The binder covered a surface of a eukaryotic Trm112p-like protein formed by the N-terminal helix and its flanking loops, neighbouring helices, and a loop near the C terminus. Hydrophobic side chains lay among polar and charged groups across this surface.

Target sequence: MRLLSHNLLQCNAKNCTQNNFPLAIKVDKSQIIKCEYRKEALQKLIPKLDWPALSCTVHDLGEKNFPDQFTQDLIENEDFMKQLHTIIMETHIITGKLVCPNCQRNYPIVNGIPNMILNDDEI

Starting minibinder, 76 residues: NNKKEIKRIMRYLVILAREYLEQGDKRGVREVVTEFIRFIGEVFPDKADELLDNFVLEVLGGGYYSFSDFEEEEDD

Structure prediction before any mutation:
């Protein structure tokens, strides 16, 4: 699962409709998978991100210097734009789990795939 | 379900998510991503990682991706 995709995930539990985003990530294994840096495309993604959720998640993963708020002047900082590319486009969570902050449900990540299917119960 | 029907459902979900995104309704986008994950987990569990990441790119735009990898015969 690419870290970009995590910014669009919320808890999948049927009755969990508030405080269900972002999901906490517990990482057992992560990997950098290189892909082409495309600054103009990345600029178009930025306003569509939930920045508070992204910054909180990135800080929890150990990048304490990542900006708490997006500002337009950051786009002119090439080192920042390359950092953002590495974080959201090239960082993959391979093994771990997602945890809902509201209902505490765990969603395992195995081979880069979050299992967010709920059957009855346990499913 | 044949591959054409599955691609049609995935494309519908992209369109729906983009409508929420244009409205600024980020929760609506996340709800559509949830439905996509449920759908792809049932029909293509062995490709779900690639398809989720590609779905997100298609929704957020930038022109990077299409679901043609799914379609095989012609990539367009």
């Amino acid at each position: 699962m690419r870290l970009l995709s995590h910014n669009l995930l919320q808890c999948n539990a049927k009755n969990c409709t508030q405080n269900n985003f972002p999901l906490a990530i517990k990482v057992d294994k992560s990997q950098i998978i290189k892909c082409e840096y495309r600054k103009e495309a990345l600029q178009k993604l930025i306003p569509k991100l939930d920045w508070p959720a992204l910054s909180c998640t990135v800080h929890d993963l150990g990048e304490k210097n990542f900006p708490d708020q997006f500002t337009q002047d950051l786009i002119e900082n090439e080192d920042f734009m390359k950092q953002l590319h590495t974080i959201i486009m090239e960082t993959h969570i391979i093994t771990g789990k997602l945890v809902c902050p509201n209902c505490q449900r765990n969603y395992p990540i195995v081979n880069g795939i979050p299992n967010m299917i709920l059957n009855d119960d346990e499913i | 379900n044949n591959k054409k029907e599955i691609k049609r459902i995935m494309r519908y979900l992209v369109i729906l998510a983009r409508e929420y995104l244009e409205q600024g309704d980020k929760r609506g986008v996340r709800e559509v991503v949830t439905e996509f994950i449920r759908f792809i987990g049932e029909v293509f569990p062995d490709k779900a990682d690639e398809l989720l990441d590609n779905f997100v790119l298609e929704v957020l735009g930038g022109g990077y991706y299409s679901f043609s990898d799914f379609e095989e015969e012609e990539d367009d």

The binder engaged the target mainly through its second and third helices and the loop that followed them. All structures and effects described here came from a structural model and remain plausible but untested predictions.

## Variant 1: p.Leu60Asp

The change p.Leu60Asp, in binder helix 3, gave a large predicted loss of binding relative to the starting design. Leu60 had rested against target Leu4, Leu8, Leu45 and Lys48, with a hydrogen bond from its backbone to Lys48. The variant could not be placed reliably on the target, probably because a carboxylate is costly to bury among leucines.

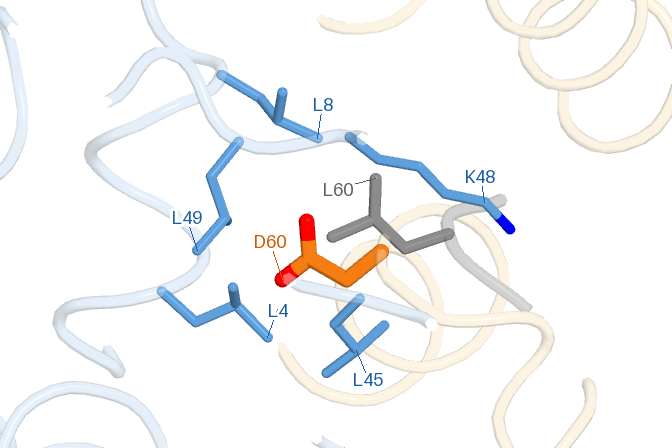
Binder p.Leu60Asp laid onto the earlier pose, with the old side chain in gray, the new one in orange, and target Leu4, Leu8, Leu45, Lys48 and Leu49 in blue. The close-ups each come from a single predicted structure, whose polar contacts are dashed; the text goes by what most predictions agree on, which may be fewer bonds.

## Variant 2: p.Arg38Gln

With p.Arg38Gln in binder helix 2, predicted binding was greatly improved. The arginine had hydrogen-bonded to target Asn12, whereas the glutamine lay against target Ile117. Elsewhere, binder Leu52 reached target Ile113 and binder Tyr64 added contacts with target Arg38 and Glu40, although some other contacts lapsed. A shorter, neutral side chain may have better suited this hydrophobic stretch of the target's C-terminal loop. The variant became the incumbent, the best design so far and the basis for further changes.

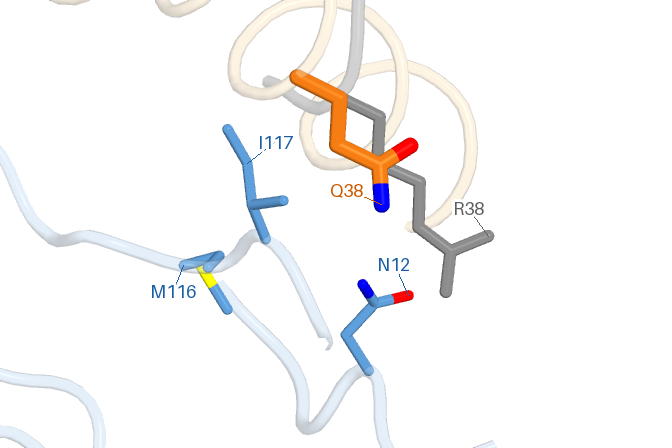
Binder p.Arg38Gln with target Asn12, Met116 and Ile117.

## Variant 3: p.Leu57Phe

Introducing p.Leu57Phe into helix 3 sent computed binding sharply down. Like leucine, the phenylalanine touched target Leu4 and Met89, and it also reached target Arg2. However, binder Val29, Leu52 and Asp53 lost their respective contacts with target Leu8, Ile113 and Met1, suggesting that the bulky ring disturbed the wider fit.

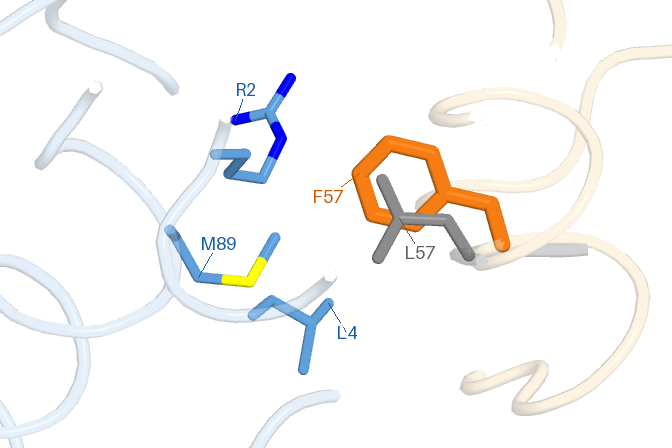
Binder p.Leu57Phe with target Arg2, Leu4 and Met89.

## Variant 4: p.Ile37Met

The helix 2 change p.Ile37Met was predicted to be harmless but offered no advantage. Both side chains lay against target Met116, so either hydrophobic shape appeared adequate. The incumbent kept Ile37.

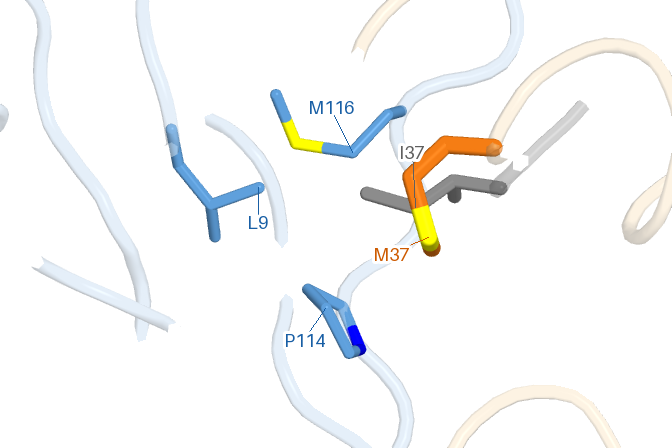
Binder p.Ile37Met with target Leu9, Pro114 and Met116.

## Variant 5: p.Glu31Gln

After p.Glu31Gln in helix 2, predicted binding was reduced. Either residue only grazed target Gln10, so the local contacts did not explain the result. Farther away, binder Val29 left target Leu8, and binder Tyr64 shifted from target Glu40 and Lys44 toward target Arg38.

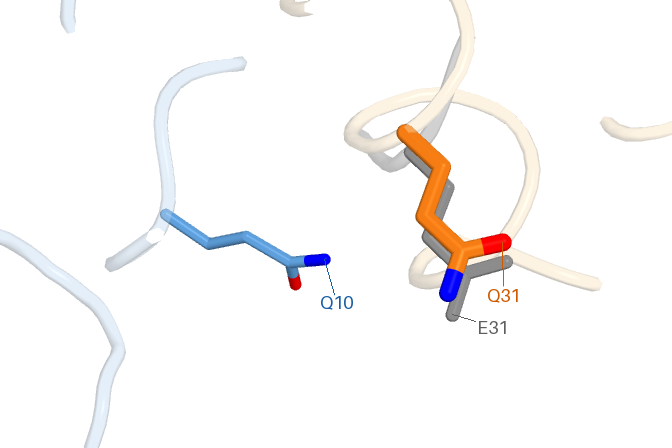
Binder p.Glu31Gln with target Gln10.

## Variant 6: p.Thr34His, p.Ala48Ile, p.Val56Gln

Combining p.Thr34His in helix 2 with p.Ala48Ile and p.Val56Gln in helix 3 produced a large predicted loss. In the incumbent, Thr34 met target Asn12, Ala48 met target Ile113, and Val56 sat against target Leu4, Ser5 and Leu8. No dependable binding arrangement emerged for the variant. A polar glutamine facing the target's leucines was a plausible cause, but all three side chains grew and none was tested alone.

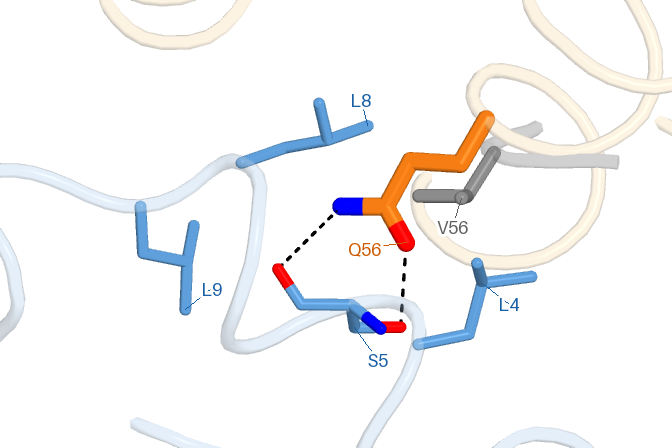
Binder p.Val56Gln with target Leu4, Ser5, Leu8 and Leu9.

## Variant 7: p.Tyr64Asp

In the binder's C-terminal loop, p.Tyr64Asp left predicted binding essentially unchanged. The aspartate preserved the backbone hydrogen bond to target Arg38 and the contact with target Ala41. It exchanged the tyrosine's packing against target Glu40 and Lys44 for a salt bridge to that lysine, which may have compensated for the missing ring. The incumbent retained Tyr64.

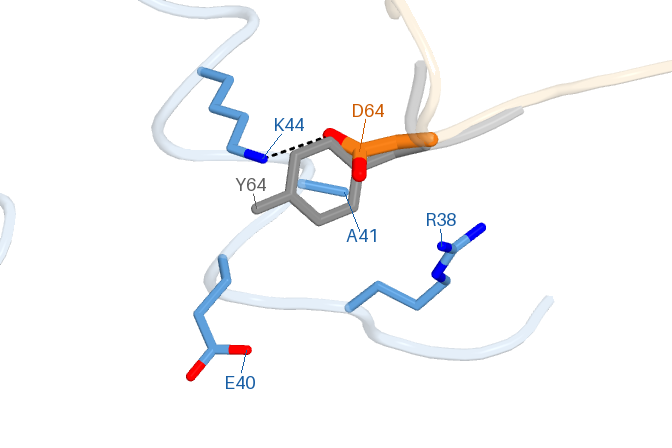
Binder p.Tyr64Asp with target Arg38, Glu40, Ala41 and Lys44.

## Variant 8: p.Leu57Asp

The helix 3 change p.Leu57Asp was predicted to be very harmful. The aspartate formed a salt bridge with target Arg2 but gave up the leucine's contacts with target Leu4 and Met89. Here an ion pair apparently could not replace hydrophobic packing. Together with the phenylalanine result, this suggested that both size and nonpolar character mattered.

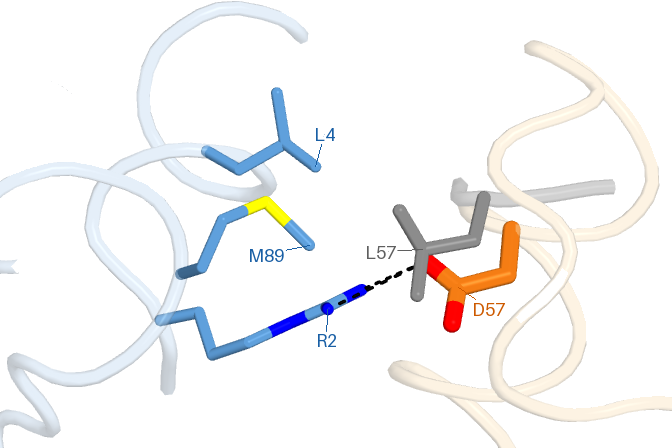
Binder p.Leu57Asp with target Arg2, Leu4 and Met89.

## Variant 9: p.Tyr65Thr

With p.Tyr65Thr in the binder's C-terminal loop, computed binding went down. The tyrosine had spanned target Arg38, Ala41 and Met89, whereas the threonine made no lasting contact and was probably too short to reach them. Binder Tyr64 moved onto target Met89 but surrendered several of its own interactions.

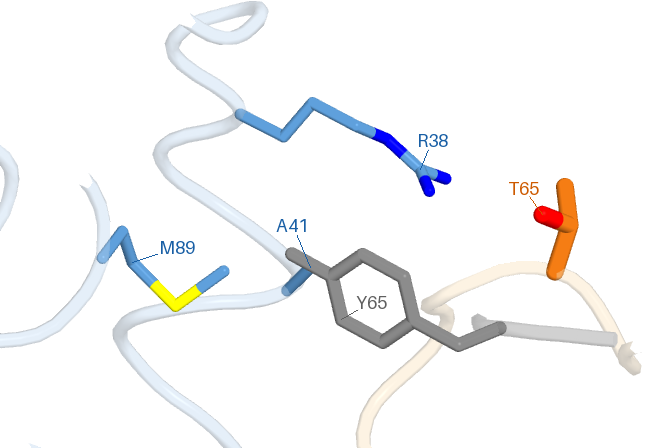
Binder p.Tyr65Thr with target Arg38, Ala41 and Met89.

## Variant 10: p.Ala48Trp, p.Asp49His, p.Leu57Met

Together, the helix 3 changes p.Ala48Trp, p.Asp49His and p.Leu57Met gave a predicted loss. Trp48 kept the alanine's contact with target Ile113 and extended to target Pro114 and Ile117. His49 also lay against Ile113, abandoning the aspartate's contact with target Gly112 and its hydrogen bond to the target Met1 backbone. Met57 held target Met89 but not Leu4. The tryptophan's broader reach did not rescue the combination, and individual effects could not be separated.

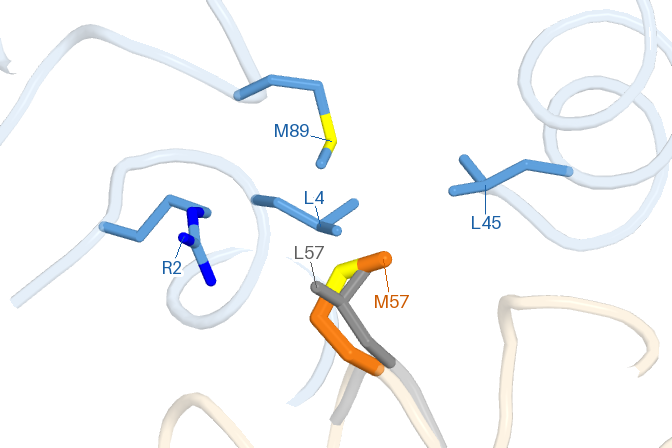
Binder p.Leu57Met with target Arg2, Leu4, Leu45 and Met89.

## Variant 11: p.Asp53Val

When helix 3 carried p.Asp53Val, predicted binding was greatly reduced. Asp53 had nestled against target Met1 and Arg2 and hydrogen-bonded to target Ser5 and the Arg2 backbone. Valine, whose side chain cannot form hydrogen bonds, retained only packing against Arg2. The start of the target's first helix therefore seemed to need a polar partner.

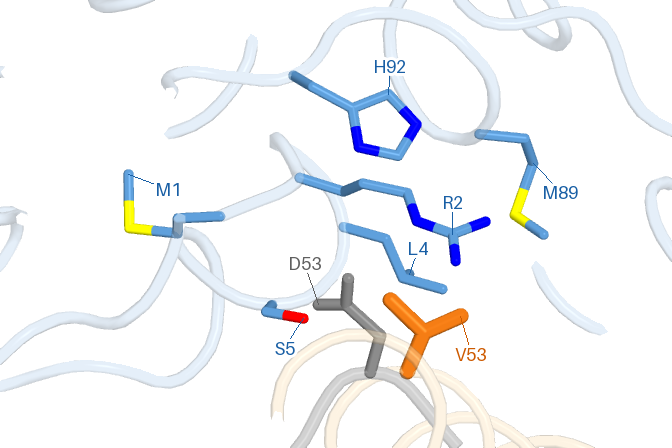
Binder p.Asp53Val with target Met1, Arg2, Leu4, Ser5, Met89 and His92.

## Variant 12: p.Arg30Gln

In helix 2, p.Arg30Gln brought a large predicted loss. Arg30 had stretched across target Leu8, Gln10 and Phe21 while hydrogen-bonding to Gln10. The glutamine touched target Leu9 and Gln10 and bonded to the latter's backbone, but no longer met Leu8 or Phe21. Binder Arg27 also lost its hydrogen bond to target Thr17. Arginine probably served through its long aliphatic stem as well as its polar tip.

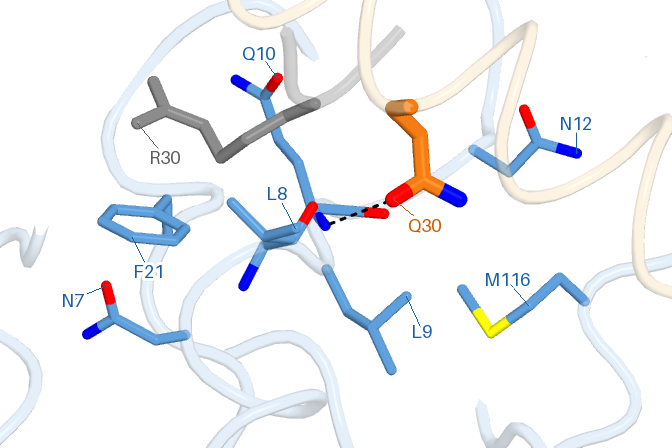
Binder p.Arg30Gln with nearby target residues, including Leu8, Leu9, Gln10 and Phe21.

## Variant 13: p.Lys26Gln, p.Arg30Asn, p.Ile37Met

With p.Lys26Gln, p.Arg30Asn and p.Ile37Met, all in helix 2, computed binding went down steeply. Binder position 26 made only marginal contact before and after, while Met37 kept target Met116 and added target Pro114. Asn30 still hydrogen-bonded to target Gln10 but lost target Leu8 and Phe21. The resemblance to variant 12 pointed to shortening at position 30, although this combination did not isolate it.

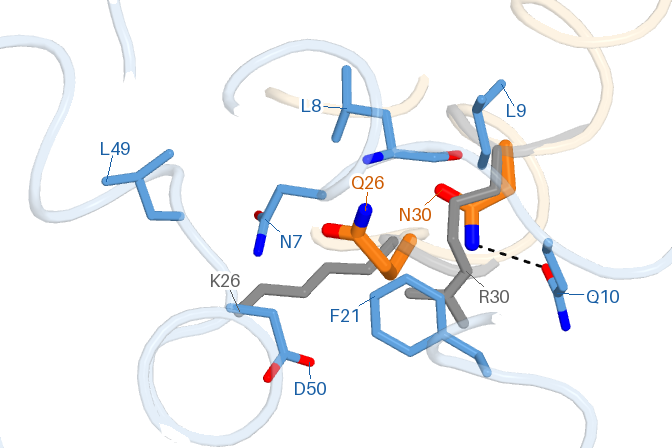
Binder p.Arg30Asn and p.Lys26Gln with target residues including Leu8, Gln10, Phe21, Leu49 and Asp50.

## Variant 14: p.Asp49Ala, p.Gly63Glu, p.Asp76Asn

Combining p.Asp49Ala in helix 3 with p.Gly63Glu and p.Asp76Asn in the C-terminal loop produced a predicted gain. Ala49 stayed against target Gly112 without the aspartate's hydrogen bond to the target Met1 backbone, and binder Leu52 now touched Met1. Positions 63 and 76 had no persistent target contact in either design. A small, uncharged residue at 49 may have eased packing nearby, but the gain could be assigned only to the set. This variant became the incumbent.

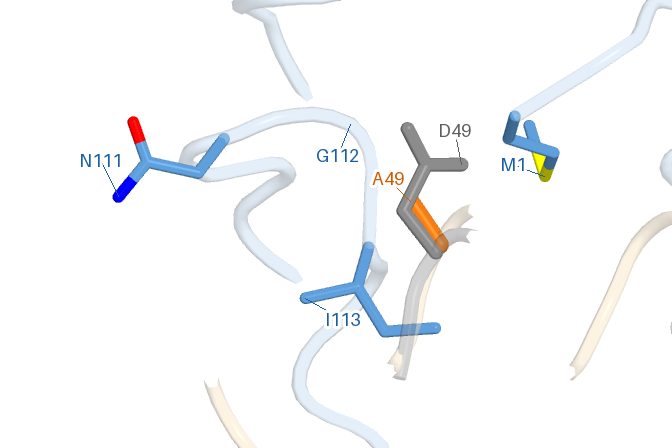
Binder p.Asp49Ala with target Met1, Asn111, Gly112 and Ile113.

## Variant 15: p.Gln38Arg, p.Leu57Ile, p.Tyr64Trp

The changes p.Gln38Arg in helix 2, p.Leu57Ile in helix 3 and p.Tyr64Trp in the loop were jointly predicted to be very harmful. In this incumbent, Gln38 hydrogen-bonded to the target Met116 backbone, whereas the restored arginine merely brushed target Ile117. Ile57 kept target Met89 but lost target Leu4. Trp64 left target Glu40 and Lys44, spread over target Arg38, Ala41, Leu42, Leu45 and Met89, and bonded to the target Glu36 backbone. Earlier results made positions 38 and 57 plausible contributors, without clearing the tryptophan.

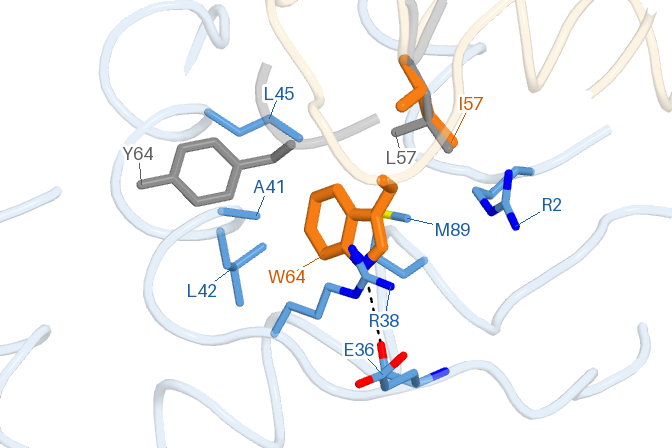
Binder p.Tyr64Trp and p.Leu57Ile, with the old binder laid onto the new pose, beside target residues including Glu36, Arg38, Ala41, Leu42, Leu45 and Met89.

## Variant 16: p.Ile15Ala

The helix 1 change p.Ile15Ala reduced predicted binding. Neither residue was in steady contact with the target, so direct contacts offered no explanation. The larger isoleucine may have helped support the binder's own fold.

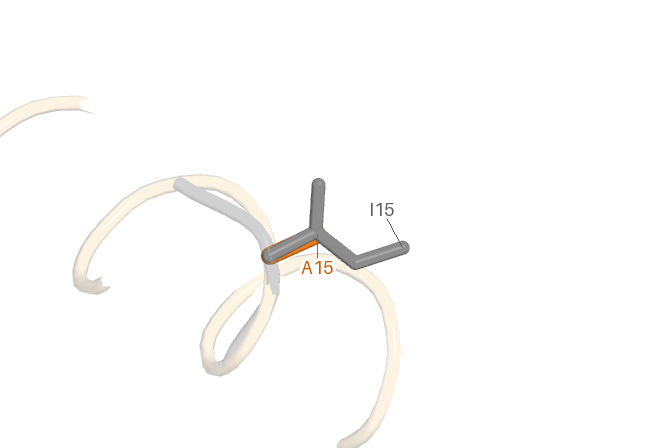
Binder p.Ile15Ala, with no target residue near enough to be drawn.

## Resulting design and target preferences

The best design was variant 14, which carried p.Arg38Gln, p.Asp49Ala, p.Gly63Glu and p.Asp76Asn. Its predicted binding was greatly improved over the start, and its interface was modelled with confidence.

Final sequence: NNKKEIKRIMRYLVILAREYLEQGDKRGVREVVTEFIQFIGEVFPDKAAELLDNFVLEVLGGEYYSFSDFEEEEDN

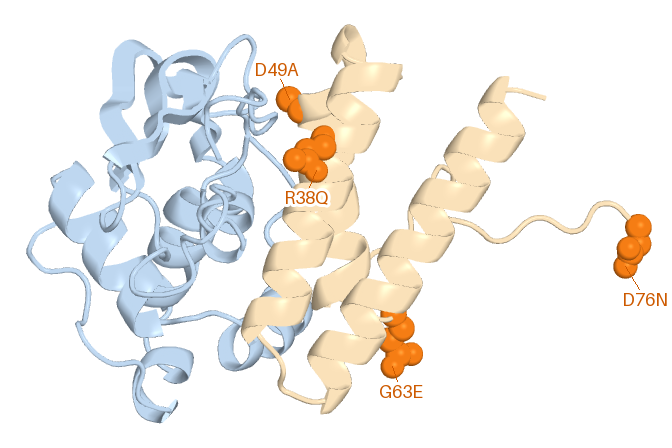
The whole final complex, with the target in pale blue, the binder in pale orange, and side chains that differ from the start as orange spheres.

The predictions favored a hydrophobic binder face, built on Val56, Leu57 and Leu60, over target Leu4, Leu8 and Met89. Around it they favored a hydrogen-bonding aspartate at binder position 53 for target Arg2 and Ser5, a long arginine at 30 for target Leu8, Gln10 and Phe21, and a tyrosine at 65 for target Ala41 and Met89. Beside the target's C-terminal loop, neutral glutamine was preferred to arginine at binder position 38, while Ala49 was supported only as part of a combination. Binder position 37 accepted isoleucine or methionine, and position 64 tyrosine or aspartate.

The predictions argued against placing aspartate at binder positions 57 or 60, enlarging Leu57 to phenylalanine, shortening Arg30 or Tyr65, and removing the hydrogen bonds of Asp53. They also favored retaining binder Ile15 and Glu31, even though these made little or no contact with the target.